Mutations in an antibody Fv against a DUF1330 domain-containing protein

Target, a DUF1330 domain-containing protein: MSNIDPTRAQFDAFKALPRDTPIHMLNLIRLKPLAEYPADHPNHGKGMSGLDAYREYGRTSGPIFEGLGGRQVWAGSPEVVLTGPSDERWDLAFIAEYPNAGAFLAMVTNPDYREHVKHRQAAVEDSRLIRFSPFAPGKGFGE

Starting Fv, numbered sequentially along each chain: VH: QITLKESGPTLVKPTQTLTLTCTFSGFSLDTDNAAISWIRQPPGKALEWLASIAGKDFKSYNPSLKSRLTVTKDTSKNQVVLTMTNMDPVDTATYYCARDDNLKLDYWGQGTLVTVSS VL: DIQMTQSPSSLSTSVGDRVTITCRASQDILYLLAWYQQKPGKAPKLLIYDADKLQSGVASRFSGSGSGTDFTFTISSLQPEDVATYFCQQSWIRPWTFGQGTKLEIK

Predicted starting complex, target first:
Amino acid sequence: MSNIDPTRAQFDAFKALPRDTPIHMLNLIRLKPLAEYPADHPNHGKGMSGLDAYREYGRTSGPIFEGLGGRQVWAGSPEVVLTGPSDERWDLAFIAEYPNAGAFLAMVTNPDYREHVKHRQAAVEDSRLIRFSPFAPGKGFGE
Amino acid sequence: QITLKESGPTLVKPTQTLTLTCTFSGFSLDTDNAAISWIRQPPGKALEWLASIAGKDFKSYNPSLKSRLTVTKDTSKNQVVLTMTNMDPVDTATYYCARDDNLKLDYWGQGTLVTVSS
Amino acid sequence: DIQMTQSPSSLSTSVGDRVTITCRASQDILYLLAWYQQKPGKAPKLLIYDADKLQSGVASRFSGSGSGTDFTFTISSLQPEDVATYFCQQSWIRPWTFGQGTKLEIK
């Protein structure tokens, strides 16, 4: 039920798509009330909220993301799931733009990012991370 | 048929700059989901990854060698160039280029031995 | 850097025998592990990628398994042409790193 990191099949499918085309990454995040860091992490036992930990992820991973040409093109605080399962809820939503899928791969394989992503893993109860090929401006539904 | 071939000098003096060219065919960095990696192997020792370059100029370098390495491409010629500055006898090795396709090194050049000596 | 430790460092066995080589990563590399064969004076040849996928054109007697930190490479029935050094390599976290190799010989 908890979706934090991709499965092997999901990551294989991502790698099989074109590396050199622009992508948008849609994020839906449900946060833990209290972040759960491993016992050997410096933040273990600090009483950080999930939101505190997610913001730390944003602060530490941001320079890597921006250095690869990434930018956040949309963000919002979900207020209500108007259509969906009756108990579905989300705490944060945003869309990250990468110049291409290769930039995304460069970020997630970066050893510094692997340290920073521990904040996200500690913060997240459930999530969706979906790769999109963006439409040209003004194209409505891809036409 | 995918092929790669390394070319460049086989003898370099200490402190000089090594320039190696990888010429490849059967795929394109600009339109395929691929990159070129440079790997070296000192005689009788393990392989060491040096650098990679993808079609959108995404480059990565082994941190232990980053200050000495530059990788560039010329996609019109299907070539990637590795430059390594301040060569030392410990850099004597066979240098390979290889295709990185979806995080695997599936095709390799035959390699070129570069000897660094006075 | 992620250290890749292979075992054994060398192995001598008979044609037709089952060969097993292991590779251990110093930290989690998911399934992003490859196995290569290298004959003297030649470039490495990719045999197995993503831990258990057979590269196109590679004989089916070669196989791999494992995930996380512990991986196994198997030759189901050793052939004379399989005399070589075998290397594992992780491609999850840069710098990509290789095992020291296992030298395989026939008795």

All structures and binding effects described here come from computation, not experiment.

Trial 1. VL Y31F, in CDR-L1, was predicted to be deleterious relative to the starting design. The tyrosine lay against target R8 and D12, hydrogen bonding to D12 and to the R8 backbone. Phenylalanine keeps the ring but lacks the hydroxyl, so lost hydrogen bonding was a likely cost, although the variant could not be placed reliably on the target.

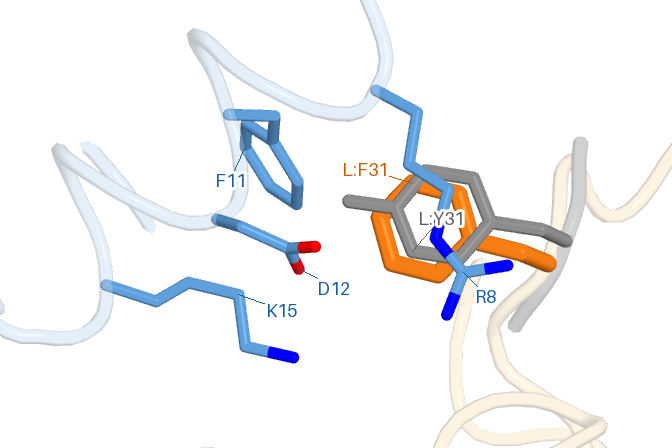
VL Y31F, with the old side chain in gray, the new one in orange, and target R8, F11, D12 and K15 in blue. The close-ups each come from a single predicted structure, whose polar contacts are dashed; a bond that most other predictions lack is treated as absent in the text.

Trial 2. VH D30F/N33R with VL W92Y was predicted to bind worse. In CDR-H1, VH D30 had grazed target D20, and VH N33 had hydrogen bonded to target R19. VL W92 had rested on target F11, T109 and R114. An arginine facing target R19 might be repelled, but the new pose was uncertain and no mutation could be singled out.

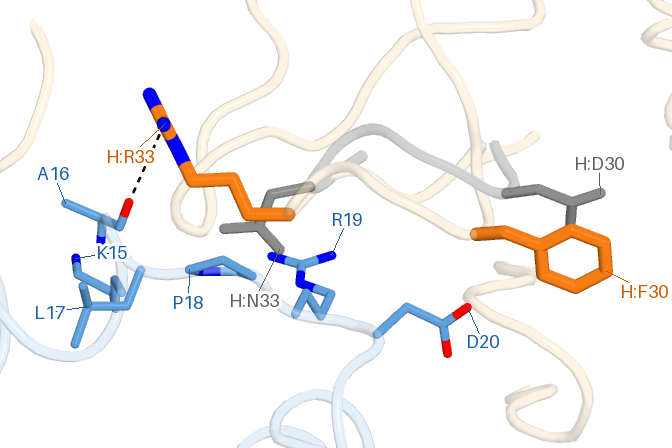
VH D30F/N33R beside the target stretch from K15 to D20.

Trial 3. VH F58Y, in CDR-H2, was predicted to be neutral and was not kept. Both rings sat against target L68, and tyrosine also reached target A106. The site seemed to have room for a hydroxyl without rewarding it.

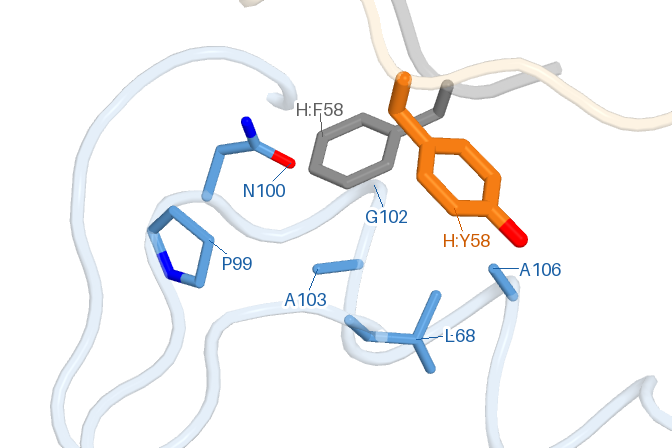
VH F58Y near target L68, P99, N100 and A106.

Trial 4. VL Y31N was predicted to be strongly deleterious. No dependable pose emerged. Asparagine can hydrogen bond, but it is short and has no ring, so it probably could not replace the tyrosine's packing against the target helix at R8 and D12.

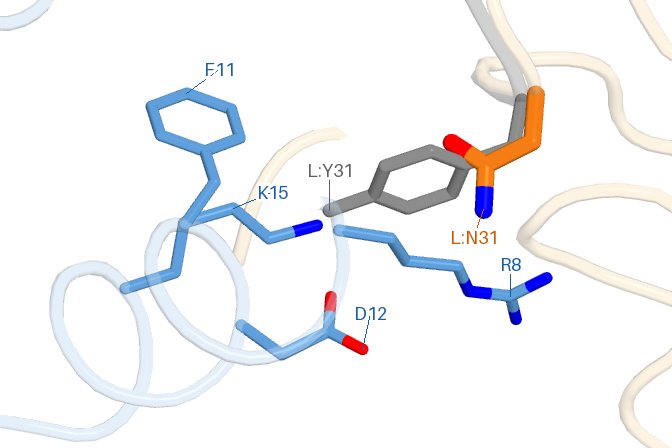
VL Y31N laid onto the earlier design's pose, with target R8, F11, D12 and K15.

Trial 5. Combining VH K56S with VL Y31F/W92F gave far worse predicted binding. VH K56 had leaned on target N100, while the two VL aromatics had covered helical residues including target R8, F11 and R114. Each replacement was smaller and may have surrendered contact surface, but the modelled complex was too uncertain to confirm this.

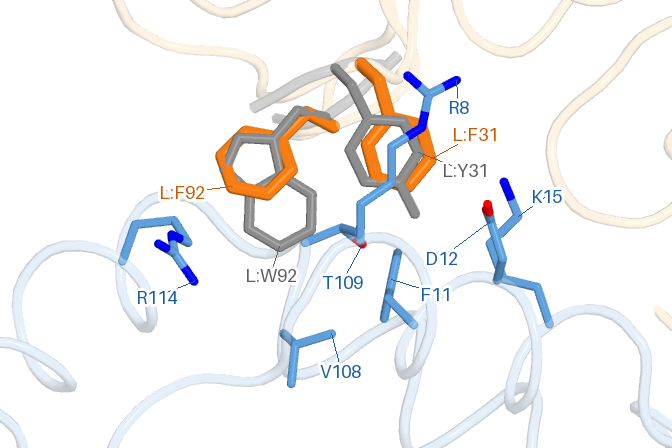
VL Y31F/W92F with target R8, F11, D12, T109 and R114.

Trial 6. VL Y31S/I93V was predicted to bind far worse. Serine removed the ring that had met target R8 and D12, and valine shortened a CDR-L3 side chain that had touched target T109, P111 and R114. The pose was unresolved. By analogy with trial 4, losing the ring may have been enough, though the valine's share was unknown.

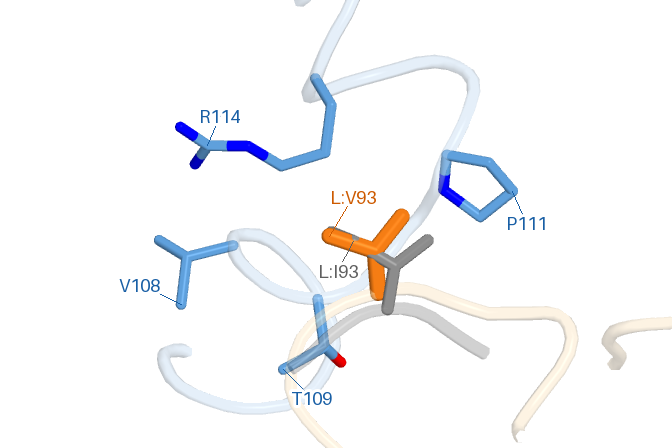
VL I93V with target V108, T109, P111 and R114.

Trial 7. VL Y31F/W92F was predicted to be highly deleterious, and the starting design remained the running best. The penalty exceeded that of VL Y31F alone, implicating VL W92F and showing that a drop like that of trial 5 did not require VH K56S. Phenylalanine perhaps could not span target F11, T109 and R114 as the larger indole had, but no trustworthy pose was available.

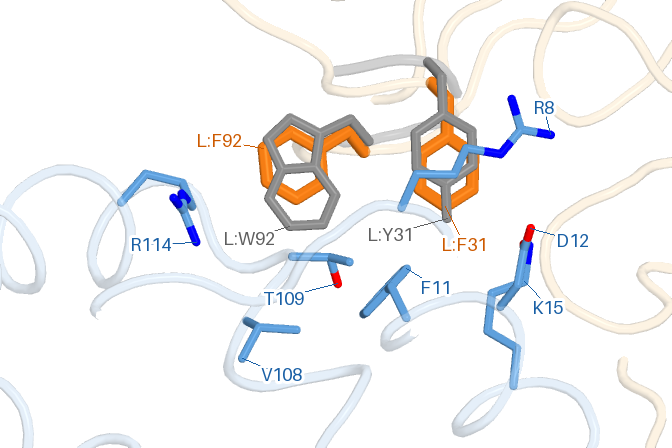
VL Y31F/W92F amid target R8, F11, K15, V108, T109 and R114.

Trial 8. VH G55L, in CDR-H2, was predicted to be beneficial and entered the running best. Glycine had made no consistent target contact, whereas leucine brushed target loop residues D20 and N100. The added side chain may have filled space at the interface rim or restrained the CDR, since such light contacts hardly explained the gain.

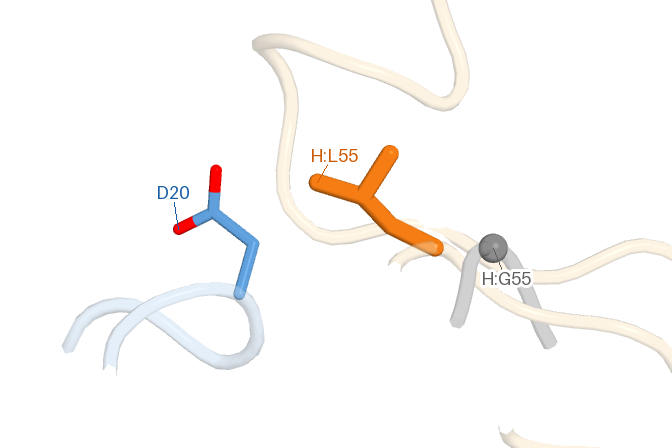
VH G55L next to target D20.

Trial 9. On this new background, VL Y31F was predicted to bind worse and was set aside. The ring stayed on target R8 but exchanged its contact and hydrogen bond with target D12 for packing against target F11. VH L103 also gained contact with target T109. The added packing apparently did not repay the lost polar interaction.

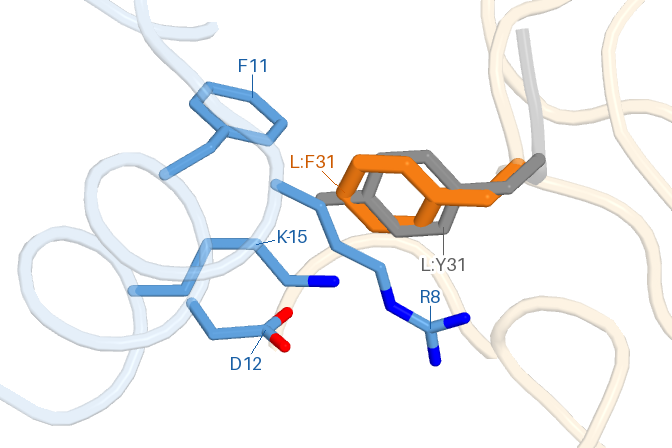
VL Y31F facing target R8, F11, D12 and K15.

Trial 10. With VL Y31R, predicted binding fell sharply. The tyrosine had lain against target R8 and donated a hydrogen bond to target D12, while the variant had no well-defined placement. Arginine could in principle pair with that aspartate, but losing the ring and bringing positive charge near target R8 and K15 probably mattered more.

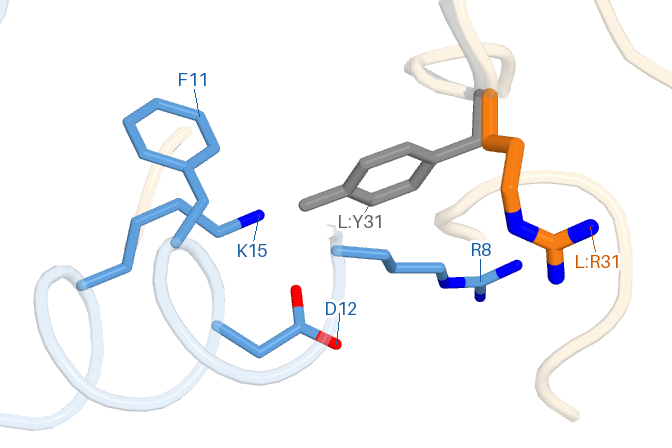
VL Y31R laid onto the earlier design's pose, near target R8, F11, D12 and K15.

Trial 11. VH N33G with VL Y31F/I93T was predicted to bind better, and all three mutations were carried forward. VH G33 gave up a hydrogen bond to the target R19 backbone and only skimmed target R19, N100 and G102. VL F31 met target R8 and F11, while VL T93 retained only target P111. In CDR-H3, VH N102 gained a backbone hydrogen bond to target K15 and contact with target R19, and VH L103 reached target L105. Meanwhile VL W92 left target F11 and T109. Smaller side chains may have let CDR-H3 settle closer. Because VL Y31F alone had been deleterious, the gain presumably depended on one or both of its partners.

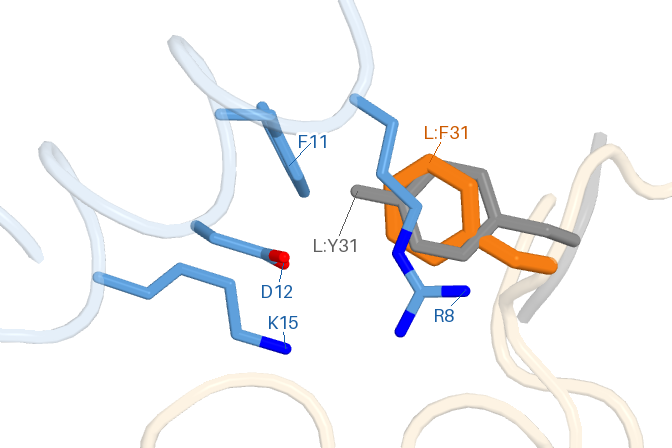
VL Y31F alongside target R8, F11, D12 and K15.

Trial 12. The prediction for VL D52E/T93D was strongly deleterious. VL D52, in CDR-L2, had formed a salt bridge with target R8, and VL T93 had rested on target P111. The longer glutamate might have disturbed the bridge, or the new aspartate might have been costly to bury beside proline. Lacking a reliable pose or single mutants, the two explanations could not be separated.

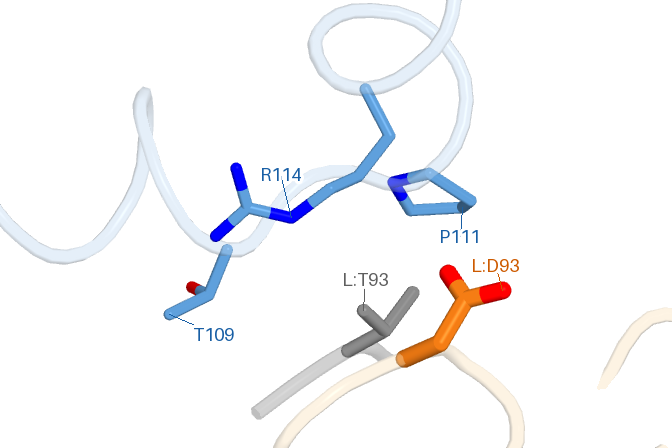
VL T93D laid onto the earlier design's pose, with target T109, P111 and R114.

Trial 13. VL L30S/R94Q was predicted to be beneficial, and this variant became the running best. VL position 30 made no persistent target contact before or after. VL position 94 kept its main-chain hydrogen bond with the target T109 backbone. Next door, VL T93 traded contact with target P111 for a hydrogen bond to that same backbone, while VH F58 lost target A106 and VL L32 lost target F11. The new bond may have helped, but the mutated residues' own contacts did not explain the result.

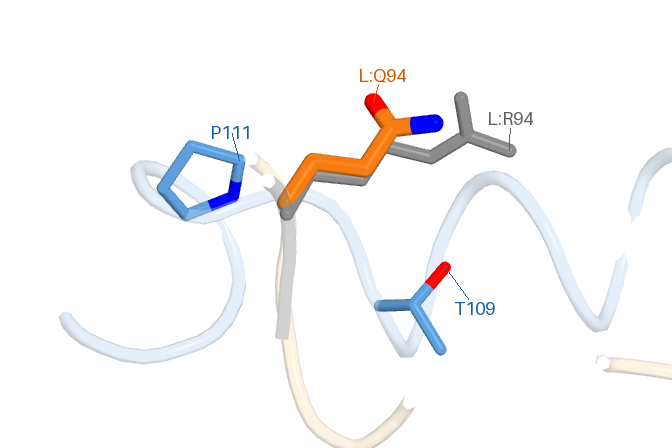
VL R94Q near target T109 and P111.

Trial 14. VH G33N/N102D with VL T93I was predicted to bind far worse. Two mutations restored starting residues, and the third put a charge on VH N102, which had hydrogen bonded with target K15 and touched target R19. Aspartate might seem suited to those basic neighbours, but its side chain cannot donate a hydrogen bond to a backbone carbonyl. Nor could isoleucine replace the threonine's bond to target T109. With the pose uncertain, either loss remained only a plausible cause.

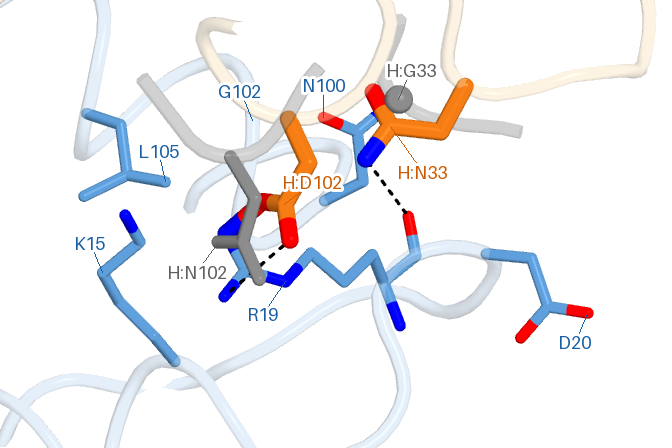
VH G33N/N102D with target K15, R19, D20, N100, G102 and L105.

Trial 15. VL T93Y/W96S was predicted to be severely deleterious. Both CDR-L3 residues had engaged target T109, the threonine by a hydrogen bond and the tryptophan by packing. Tyrosine may have crowded the site while serine left a gap, although the variant gave no credible pose to check.

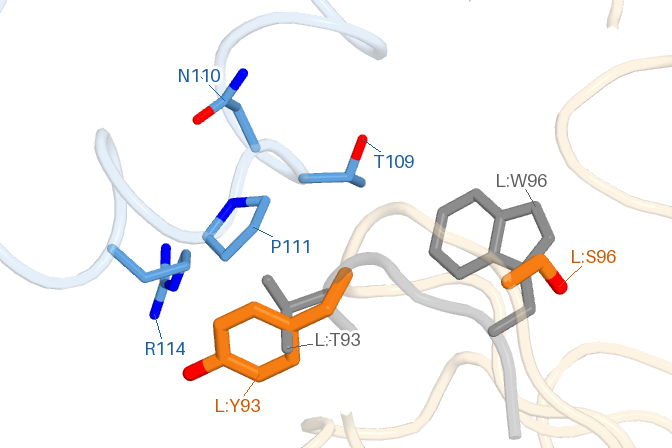
VL T93Y/W96S with target T109, N110, P111 and R114.

Trial 16. VH L55H/F58Y was predicted to be neutral, leaving the running best unchanged. Histidine lay on target P99 as leucine had. Tyrosine kept target L68, lost target G67 and added a hydrogen bond to target N110. As in trial 3, the hydroxyl brought no evident advantage, perhaps because its bond merely replaced one with water.

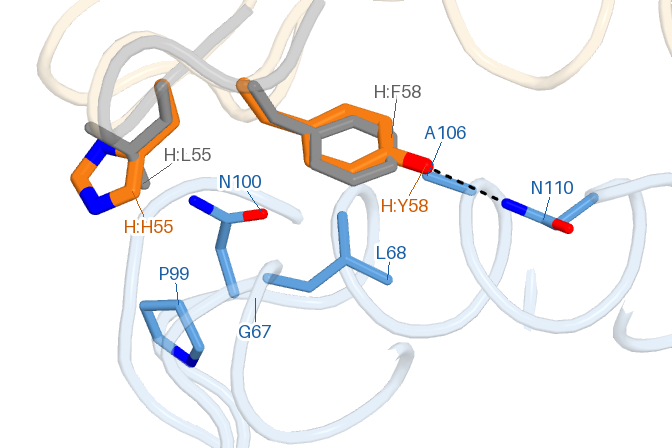
VH L55H/F58Y with target G67, L68, P99 and N110.

The best design overall came from trial 13 and was predicted to bind far better than the start. It carried VH N33G/G55L and VL L30S/Y31F/I93T/R94Q.

Final Fv: VH: QITLKESGPTLVKPTQTLTLTCTFSGFSLDTDGAAISWIRQPPGKALEWLASIALKDFKSYNPSLKSRLTVTKDTSKNQVVLTMTNMDPVDTATYYCARDDNLKLDYWGQGTLVTVSS VL: DIQMTQSPSSLSTSVGDRVTITCRASQDISFLLAWYQQKPGKAPKLLIYDADKLQSGVASRFSGSGSGTDFTFTISSLQPEDVATYFCQQSWTQPWTFGQGTKLEIK

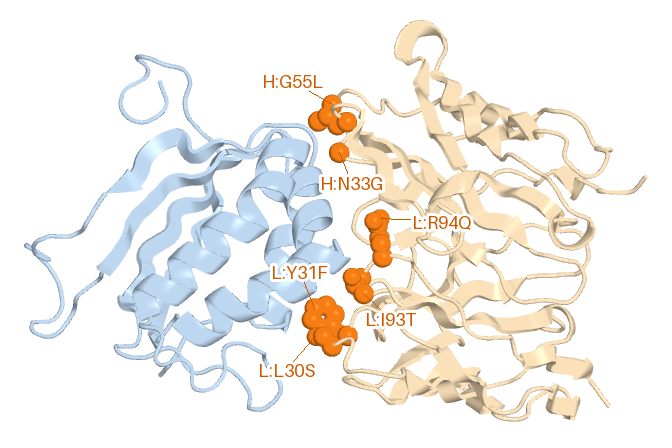
The whole final complex, with the target in pale blue, the Fv in pale orange, and side chains that differ from the start as orange spheres.

Along the target helix from R8 to K15, the predictions favored an aromatic ring at VL 31. Tyrosine beat phenylalanine in direct comparisons, although the best design carried phenylalanine. Complementary charges lay alongside, with VL D50, D52 and K53 pairing with target K15, R8 and D12, respectively. In CDR-H3, VH D101 paired with target R19, the neutral amide VH N102 hydrogen bonded with target K15, and the hydrophobic VH L103 met target F11, L105 and T109. None of these charged or CDR-H3 residues was tested alone.

Around target T109 and R114, the favored design had tryptophans at VL 92 and 96, a small hydrogen bond donor at VL 93, and a main-chain bond from VL Q94. Near target P99 and L68, the predictions preferred leucine to glycine at VH 55, tolerated histidine there in a double mutant, and accepted phenylalanine or tyrosine at VH 58. VH G33 and VL S30, T93 and Q94 were favored only within combinations.

The predictions argued most clearly against small polar or positive residues at VL 31 and against shrinking VL W92. They also disfavored combinations that removed VL W96, lengthened VL D52, made VH 102 acidic, or placed bulk or charge at VH 33 or VL 93.